Engineer: The target is a helix-turn-helix domain protein from Leuconostoc, and the binder is an antibody Fv.

Target sequence: MVTQLLAKLDEIIRFVHKSQLPEVMDKTELAQFLGVGINSVNNYIYSDGFPYIEQPNMKDGYPKKAVQEWIDKNTKFYGR

Starting design: VH: EVTLKESGPALVKPTQTLTLTCTFSGFSLSTPYISLGWIRQPPGKALEWLANINSDDSKLYNPSLKNRLTISKDTSKNQVVLTMTNMDPVDTATYYCARKGSPRLDVWGQGTMVTVSS VL: DIQMTQSPSSLSASVGDRVTITCLASEDILDDLAWYQQKPGKAPKLLIYAADFLESGVPSRFSGSGSGTDYTLTISSLQPEDFATYYCQQSLMTPTTFGGGTKVEIK

How does the starting design sit on the target?

Analyst: All structures and outcomes here are computed rather than measured. Numbering runs sequentially along each chain. Target Tyr46 is surrounded by heavy-chain Ser102, Pro103 and Arg104 of CDR-H3 and by light-chain Asp32, Tyr49 and Ala50. Heavy-chain Lys100 forms salt bridges with target Glu54 and Asp60, and light-chain Asp32 pairs with target Lys27. CDR-L3 lies along the target loop at Met58 and Lys59.

Engineer: How does editing heavy-chain tyrosine 33 to serine and proline 103 to leucine change affinity?

Analyst: It probably leaves predicted affinity about the same, so the starting design remains the current lead. In CDR-H1, Tyr33 rests against target Gly49, Pro51 and Tyr52, whereas serine only grazes Gly49. Leu103 keeps proline's contacts with target Ile45 and Tyr46 and adds Tyr52, so gains may offset losses.

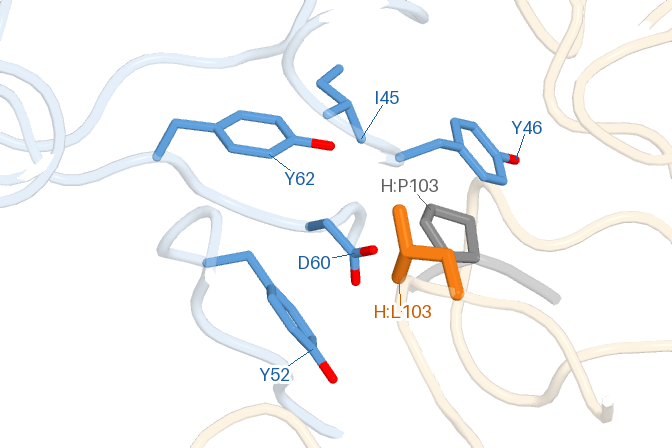
Heavy-chain proline 103 to leucine, with the old side chain gray, the new one orange, and target Ile45, Tyr46, Tyr52, Asp60 and Tyr62 blue. Only one of the repeated predictions is pictured each time, with dashes for its possible hydrogen bonds; some don't hold up in repeat predictions, and the text doesn't count them.

Engineer: Explain what heavy-chain proline 103 to serine does to binding.

Analyst: It greatly impairs predicted binding and is dropped. Proline lies against target Ile45 and Tyr46, and a small polar side chain may cover that hydrophobic patch poorly or loosen CDR-H3. That is an inference, since the variant has no reliable modelled placement.

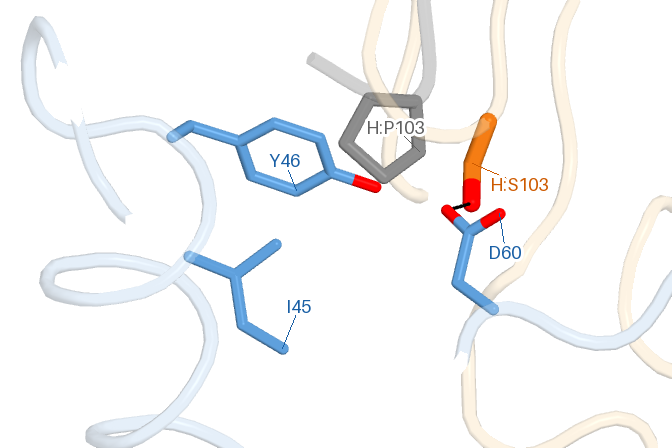
Heavy-chain proline 103 to serine, with target Ile45, Tyr46 and Asp60.

Engineer: In short, what is the expected effect of light-chain methionine 93 to glycine?

Analyst: It is expected to have little effect on binding, and is not kept. This CDR-L3 methionine leans on target Met58, while glycine only brushes Met58 and Lys59. A new salt bridge between light-chain Glu27 and target Lys59 may compensate.

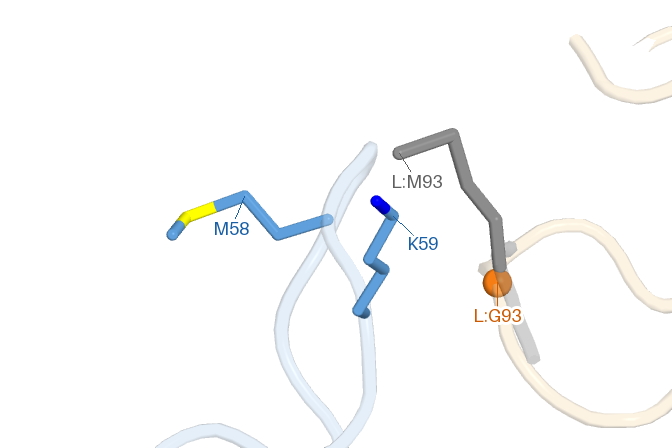
Light-chain methionine 93 to glycine, with target Met58 and Lys59.

Engineer: Is the variant with heavy-chain leucine 60 to tyrosine and serine 102 to tyrosine better or worse at binding than the current lead?

Analyst: It is predicted to be far worse, and both edits are dropped. Leu60 sits against target Glu54 and Pro56, and Ser102 against target Tyr46. Either new ring could crowd its site, but there is no dependable structure to check, and neither edit can be singled out.

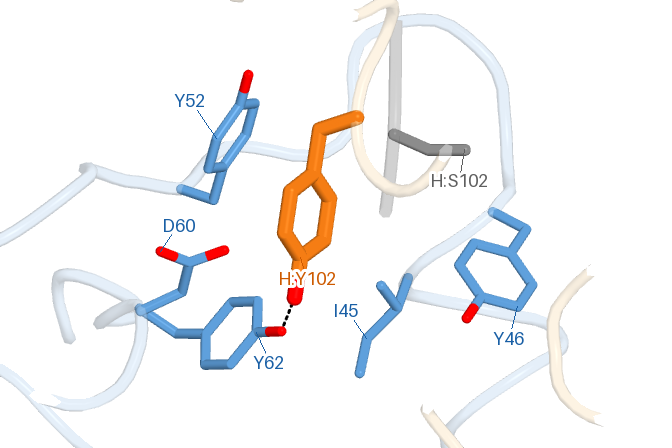
Heavy-chain serine 102 to tyrosine, with target Ile45, Tyr46 and Tyr52.

Engineer: How does editing light-chain leucine 92 to isoleucine and methionine 93 to alanine change affinity?

Analyst: It raises predicted affinity, and this variant becomes the current lead. Ile92 keeps leucine's contact with target Lys59 and adds a backbone hydrogen bond to target Asp60. Position 93 shifts its contact from target Met58 to Lys59. Light-chain Glu27 now pairs with target Lys59 and light-chain Ser91 hydrogen bonds to target Tyr46, though heavy-chain Tyr33 loses some packing. Together the edits may let CDR-L3 settle more snugly.

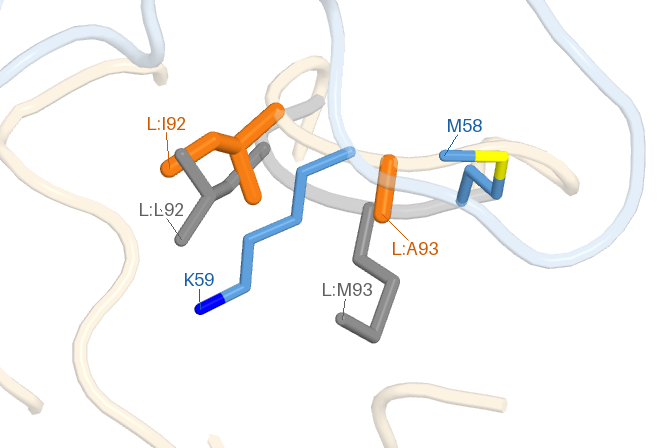
Light-chain leucine 92 to isoleucine and methionine 93 to alanine, with target Met58 and Lys59.

Engineer: Explain what heavy-chain arginine 104 to tryptophan does to binding.

Analyst: It severely impairs predicted binding, so arginine stays. In the current lead this CDR-H3 residue only skims target Tyr46, and the variant cannot be placed with confidence. So light a contact does not explain so large a loss.

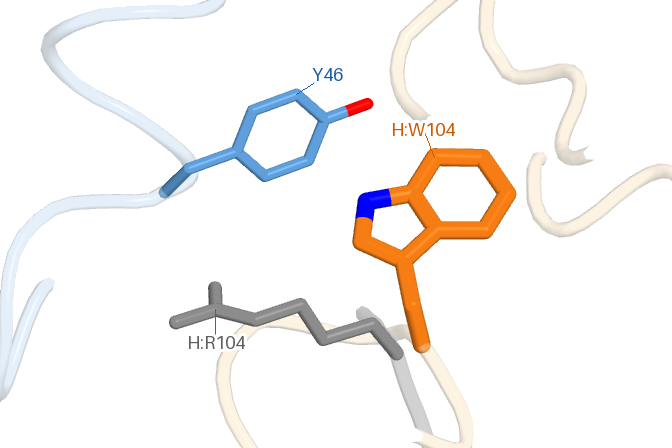
Heavy-chain arginine 104 to tryptophan, with target Tyr46.

Engineer: Briefly, what is the expected effect of heavy-chain serine 102 to asparagine?

Analyst: It is expected to leave binding much the same, so serine stays. Asparagine preserves the contact with target Tyr46 and adds a hydrogen bond to the backbone of target Ser47. Such a bond may merely replace one with water, giving little net gain.

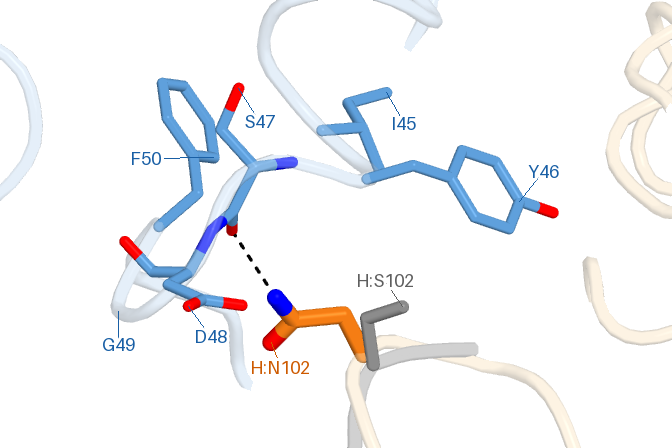
Heavy-chain serine 102 to asparagine, with target Tyr46, Ser47 and Asp48.

Engineer: Is the light-chain tyrosine 49 to arginine variant better or worse at binding than the current lead?

Analyst: It is predicted to be much worse, and is set aside. Although it belongs to the framework, Tyr49 presses against target Tyr46. No trustworthy complex emerges for arginine, but a flexible, charged side chain plausibly makes a poor substitute for that aromatic contact.

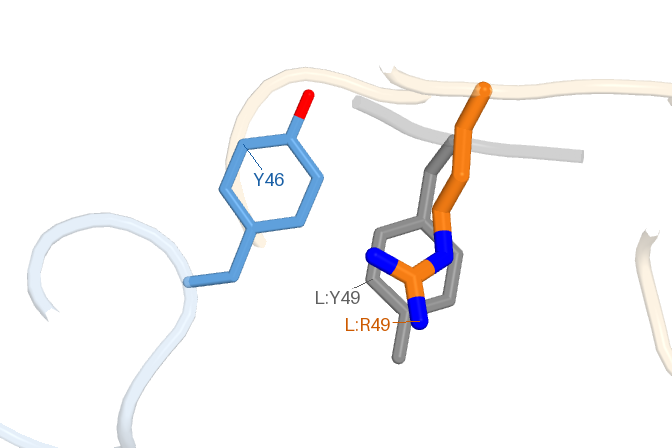
Light-chain tyrosine 49 to arginine, with target Tyr46.

Engineer: How does editing heavy-chain glycine 101 to arginine and light-chain aspartate 31 to leucine change affinity?

Analyst: It raises computed affinity, and both edits join the current lead. Gly101 in CDR-H3 has no consistent partner, whereas arginine reaches target Asp48 to form a salt bridge. In CDR-L1, Asp31 only grazes target Lys27, Asn39 and Asn42, while leucine settles against Asn39. Charge pairing, closer packing or both could be responsible.

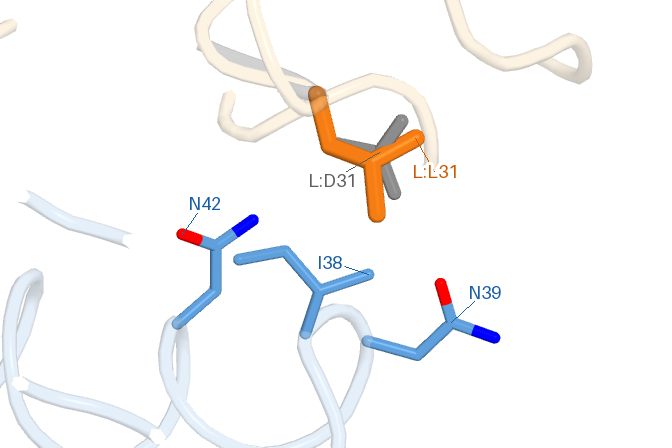
Light-chain aspartate 31 to leucine, with target Ile38, Asn39 and Asn42.

Engineer: Explain what heavy-chain serine 102 to aspartate does to binding.

Analyst: It impairs predicted binding and is not kept. Serine rests on target Tyr46. Aspartate instead hydrogen bonds to the backbone of target Gly49, but brings a negative charge close to target Asp48. Since the similarly sized, neutral asparagine is tolerated, repulsion is the likely cause.

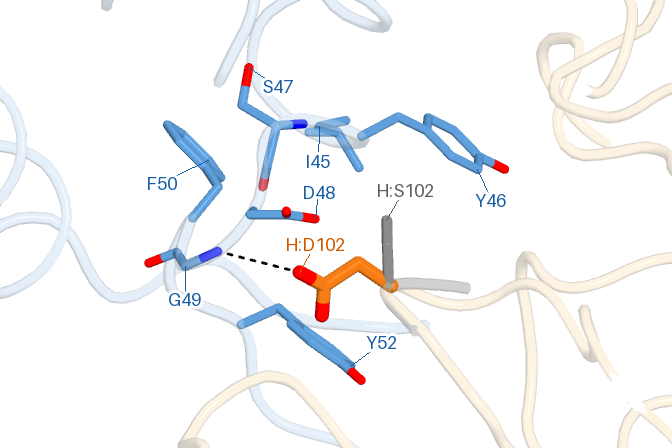
Heavy-chain serine 102 to aspartate, with target Tyr46, Asp48 and Gly49.

Engineer: What is the expected effect of light-chain alanine 50 to leucine?

Analyst: It is expected to diminish binding sharply, so alanine stays. This small CDR-L2 residue fits against target Asn42 and Tyr46. Leucine probably needs more room than the helix surface allows, though the variant's placement is too uncertain to show a clash.

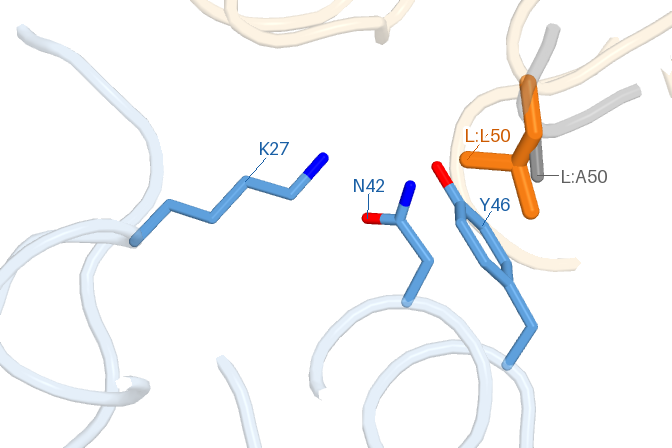
Light-chain alanine 50 to leucine, with target Lys27, Asn42 and Tyr46.

Engineer: Is the variant with heavy-chain proline 103 to leucine alone better or worse at binding than the current lead?

Analyst: It is predicted to be about equivalent, and the current lead stands. Leucine holds on to target Tyr46 and trades target Ile45 for Tyr52, while heavy-chain Ser102 comes away from Tyr46. It looks like an even exchange of hydrophobic contacts, and suggests that proline's ring is not essential.

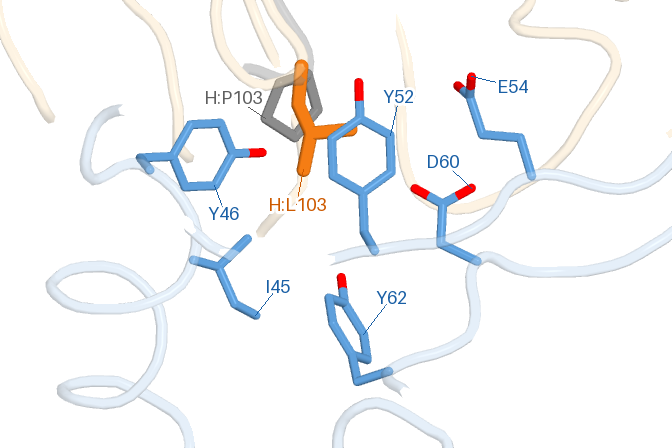
Heavy-chain proline 103 to leucine, with target Ile45, Tyr46 and Tyr52.

Engineer: How does editing light-chain tyrosine 49 to valine and isoleucine 92 to glutamate change affinity?

Analyst: It lowers predicted affinity greatly, and neither edit is kept. With no reliable complex, the reasons are inferred. Valine may be too short to replace tyrosine against target Tyr46. Ile92 contacts target Lys59 and Asp60, so glutamate could meet a like charge as well as an opposite one. Either edit could account for the loss.

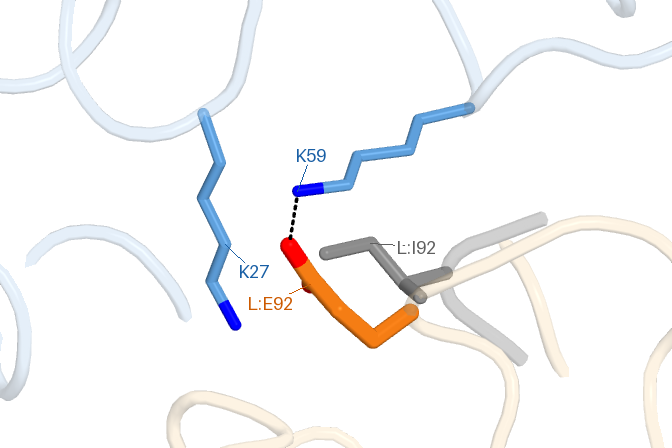
Light-chain isoleucine 92 to glutamate, with target Lys27 and Lys59.

Engineer: Explain what heavy-chain arginine 101 to alanine with light-chain isoleucine 92 to leucine does to binding.

Analyst: The pair impairs predicted binding and is dropped. Alanine gives up the salt bridge with target Asp48. Leucine, like isoleucine, touches target Lys59 and makes the backbone hydrogen bond to target Asp60. That points to the lost salt bridge, although the variant does not isolate it.

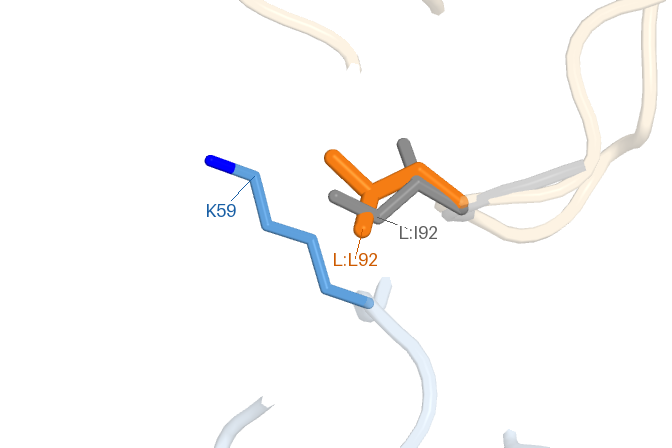
Light-chain isoleucine 92 to leucine, with target Lys59.

Engineer: What is the expected effect of heavy-chain proline 103 to lysine?

Analyst: It is expected to enhance binding, and the variant becomes the current lead. Lysine gives up target Ile45 but still lies against Tyr46, and it adds a salt bridge to target Asp60 and a hydrogen bond to target Tyr62. Its long carbon stem seems to supply packing that serine cannot, while its charged tip offers bonds that proline and leucine lack.

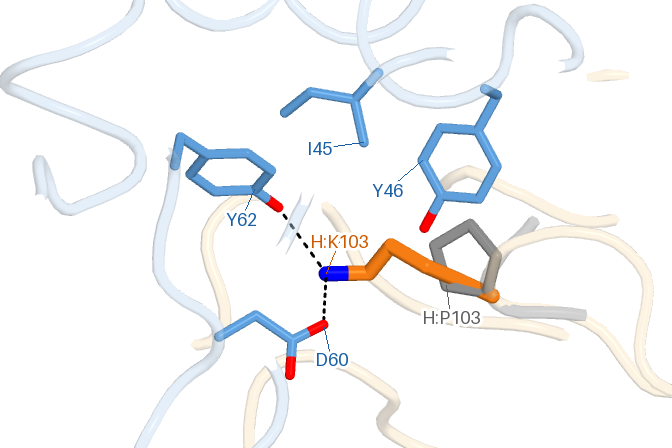
Heavy-chain proline 103 to lysine, with target Ile45, Tyr46, Asp60 and Tyr62.

Engineer: Is the variant with light-chain leucine 31 to tryptophan and aspartate 32 to glycine better or worse at binding than the current lead?

Analyst: It is predicted to be far worse, and is discarded. Tryptophan keeps leucine's contact with target Asn39 and adds Ile38, but the backbone hydrogen bond to target Asn42 goes. Glycine removes aspartate's salt bridge with target Lys27 and its hydrogen bond to target Tyr46. Losing those is a plausible cause, though tryptophan's bulk may contribute.

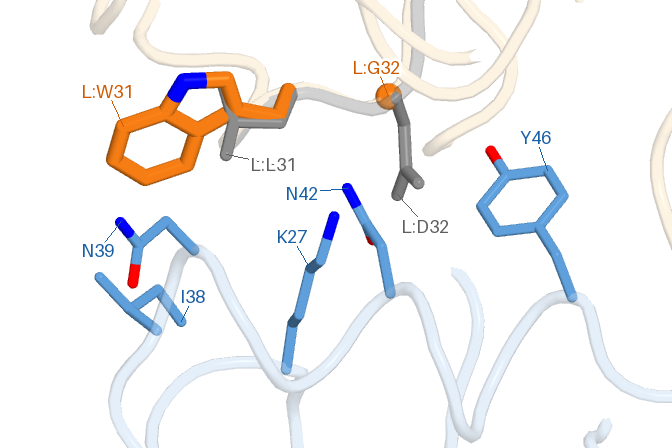
Light-chain leucine 31 to tryptophan and aspartate 32 to glycine, with target Lys27, Ile38, Asn39, Asn42 and Tyr46.

Engineer: How does editing heavy-chain tyrosine 33 to phenylalanine and light-chain phenylalanine 53 to tyrosine change affinity?

Analyst: It leaves predicted affinity about unchanged, and the current lead stands. Phe33 covers target Asp48 and Gly49 just as tyrosine does, so the hydroxyl appears dispensable. In CDR-L2, Tyr53 stays against target Asn42 and swaps packing for hydrogen bonding at target Asn43, while light-chain Leu31 loses its backbone bond to Asn42. These shifts may cancel.

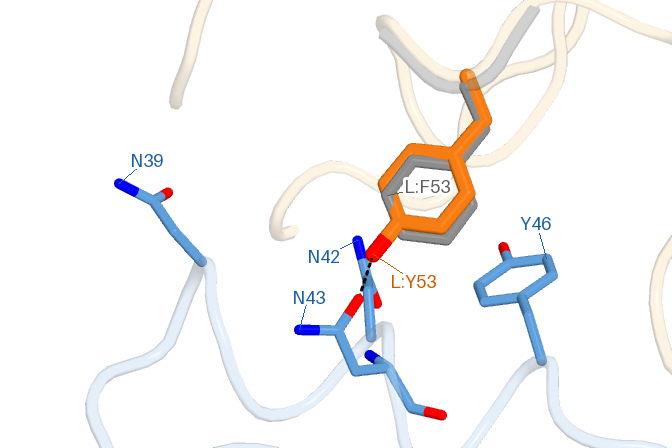
Light-chain phenylalanine 53 to tyrosine, with target Asn39, Asn42, Asn43 and Tyr46.

Engineer: Explain what light-chain aspartate 32 to glutamine does to binding.

Analyst: It impairs predicted binding, so aspartate stays. Glutamine still touches target Lys27 and also reaches Ile45, but makes neither the salt bridge to Lys27 nor the hydrogen bond to target Tyr46. Extra packing apparently cannot replace a short, negatively charged side chain here.

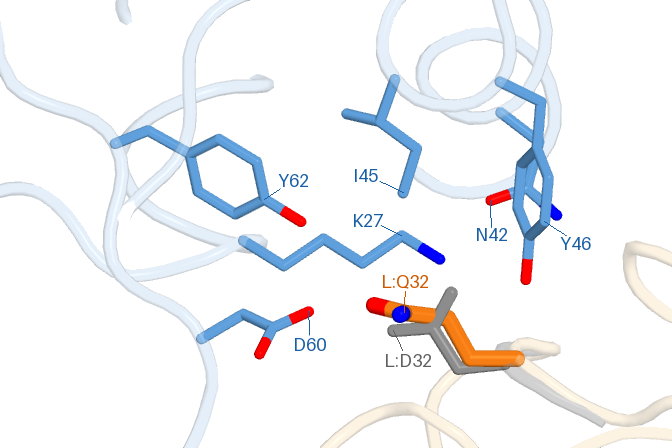
Light-chain aspartate 32 to glutamine, with target Lys27, Ile45 and Tyr46.

Engineer: Which design comes out best overall?

Analyst: The current lead does, with predicted binding far better than the start. It carries heavy-chain glycine 101 to arginine and proline 103 to lysine, plus light-chain aspartate 31 to leucine, leucine 92 to isoleucine and methionine 93 to alanine.

Final design: VH: EVTLKESGPALVKPTQTLTLTCTFSGFSLSTPYISLGWIRQPPGKALEWLANINSDDSKLYNPSLKNRLTISKDTSKNQVVLTMTNMDPVDTATYYCARKRSKRLDVWGQGTMVTVSS VL: DIQMTQSPSSLSASVGDRVTITCLASEDILLDLAWYQQKPGKAPKLLIYAADFLESGVPSRFSGSGSGTDYTLTISSLQPEDFATYYCQQSIATPTTFGGGTKVEIK

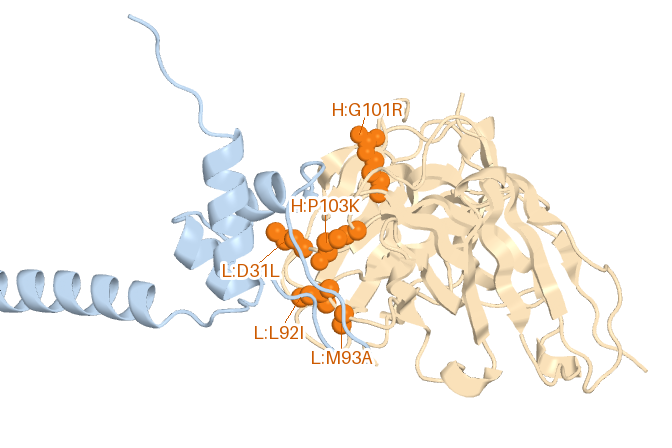
The whole final complex, with the target pale blue, the binder pale orange, and side chains that differ from the start as orange spheres.

Engineer: What does this target want from a binder?

Analyst: The predictions favor a close fit around target Tyr46, with aromatic Tyr49, small Ala50 and acidic Asp32 on the light chain, the last also pairing with target Lys27. They favor positive charge in CDR-H3, where heavy-chain Lys100, Arg101 and Lys103 meet target Glu54, Asp48 and Asp60 respectively. Light-chain Ile92 and Ala93 suit the target loop around Lys59, and light-chain Leu31 fits against target Asn39, though that support comes from paired edits.

On the heavy chain, the predictions argue against aspartate at 102, serine at 103 and tryptophan at 104, and against tyrosines at 60 and 102 together. On the light chain, they argue against losing the ring at 49, adding bulk at 50 or removing the charge at 32. An added hydrogen bond alone need not help, and the favored pattern is complementary charges around a well-packed target Tyr46.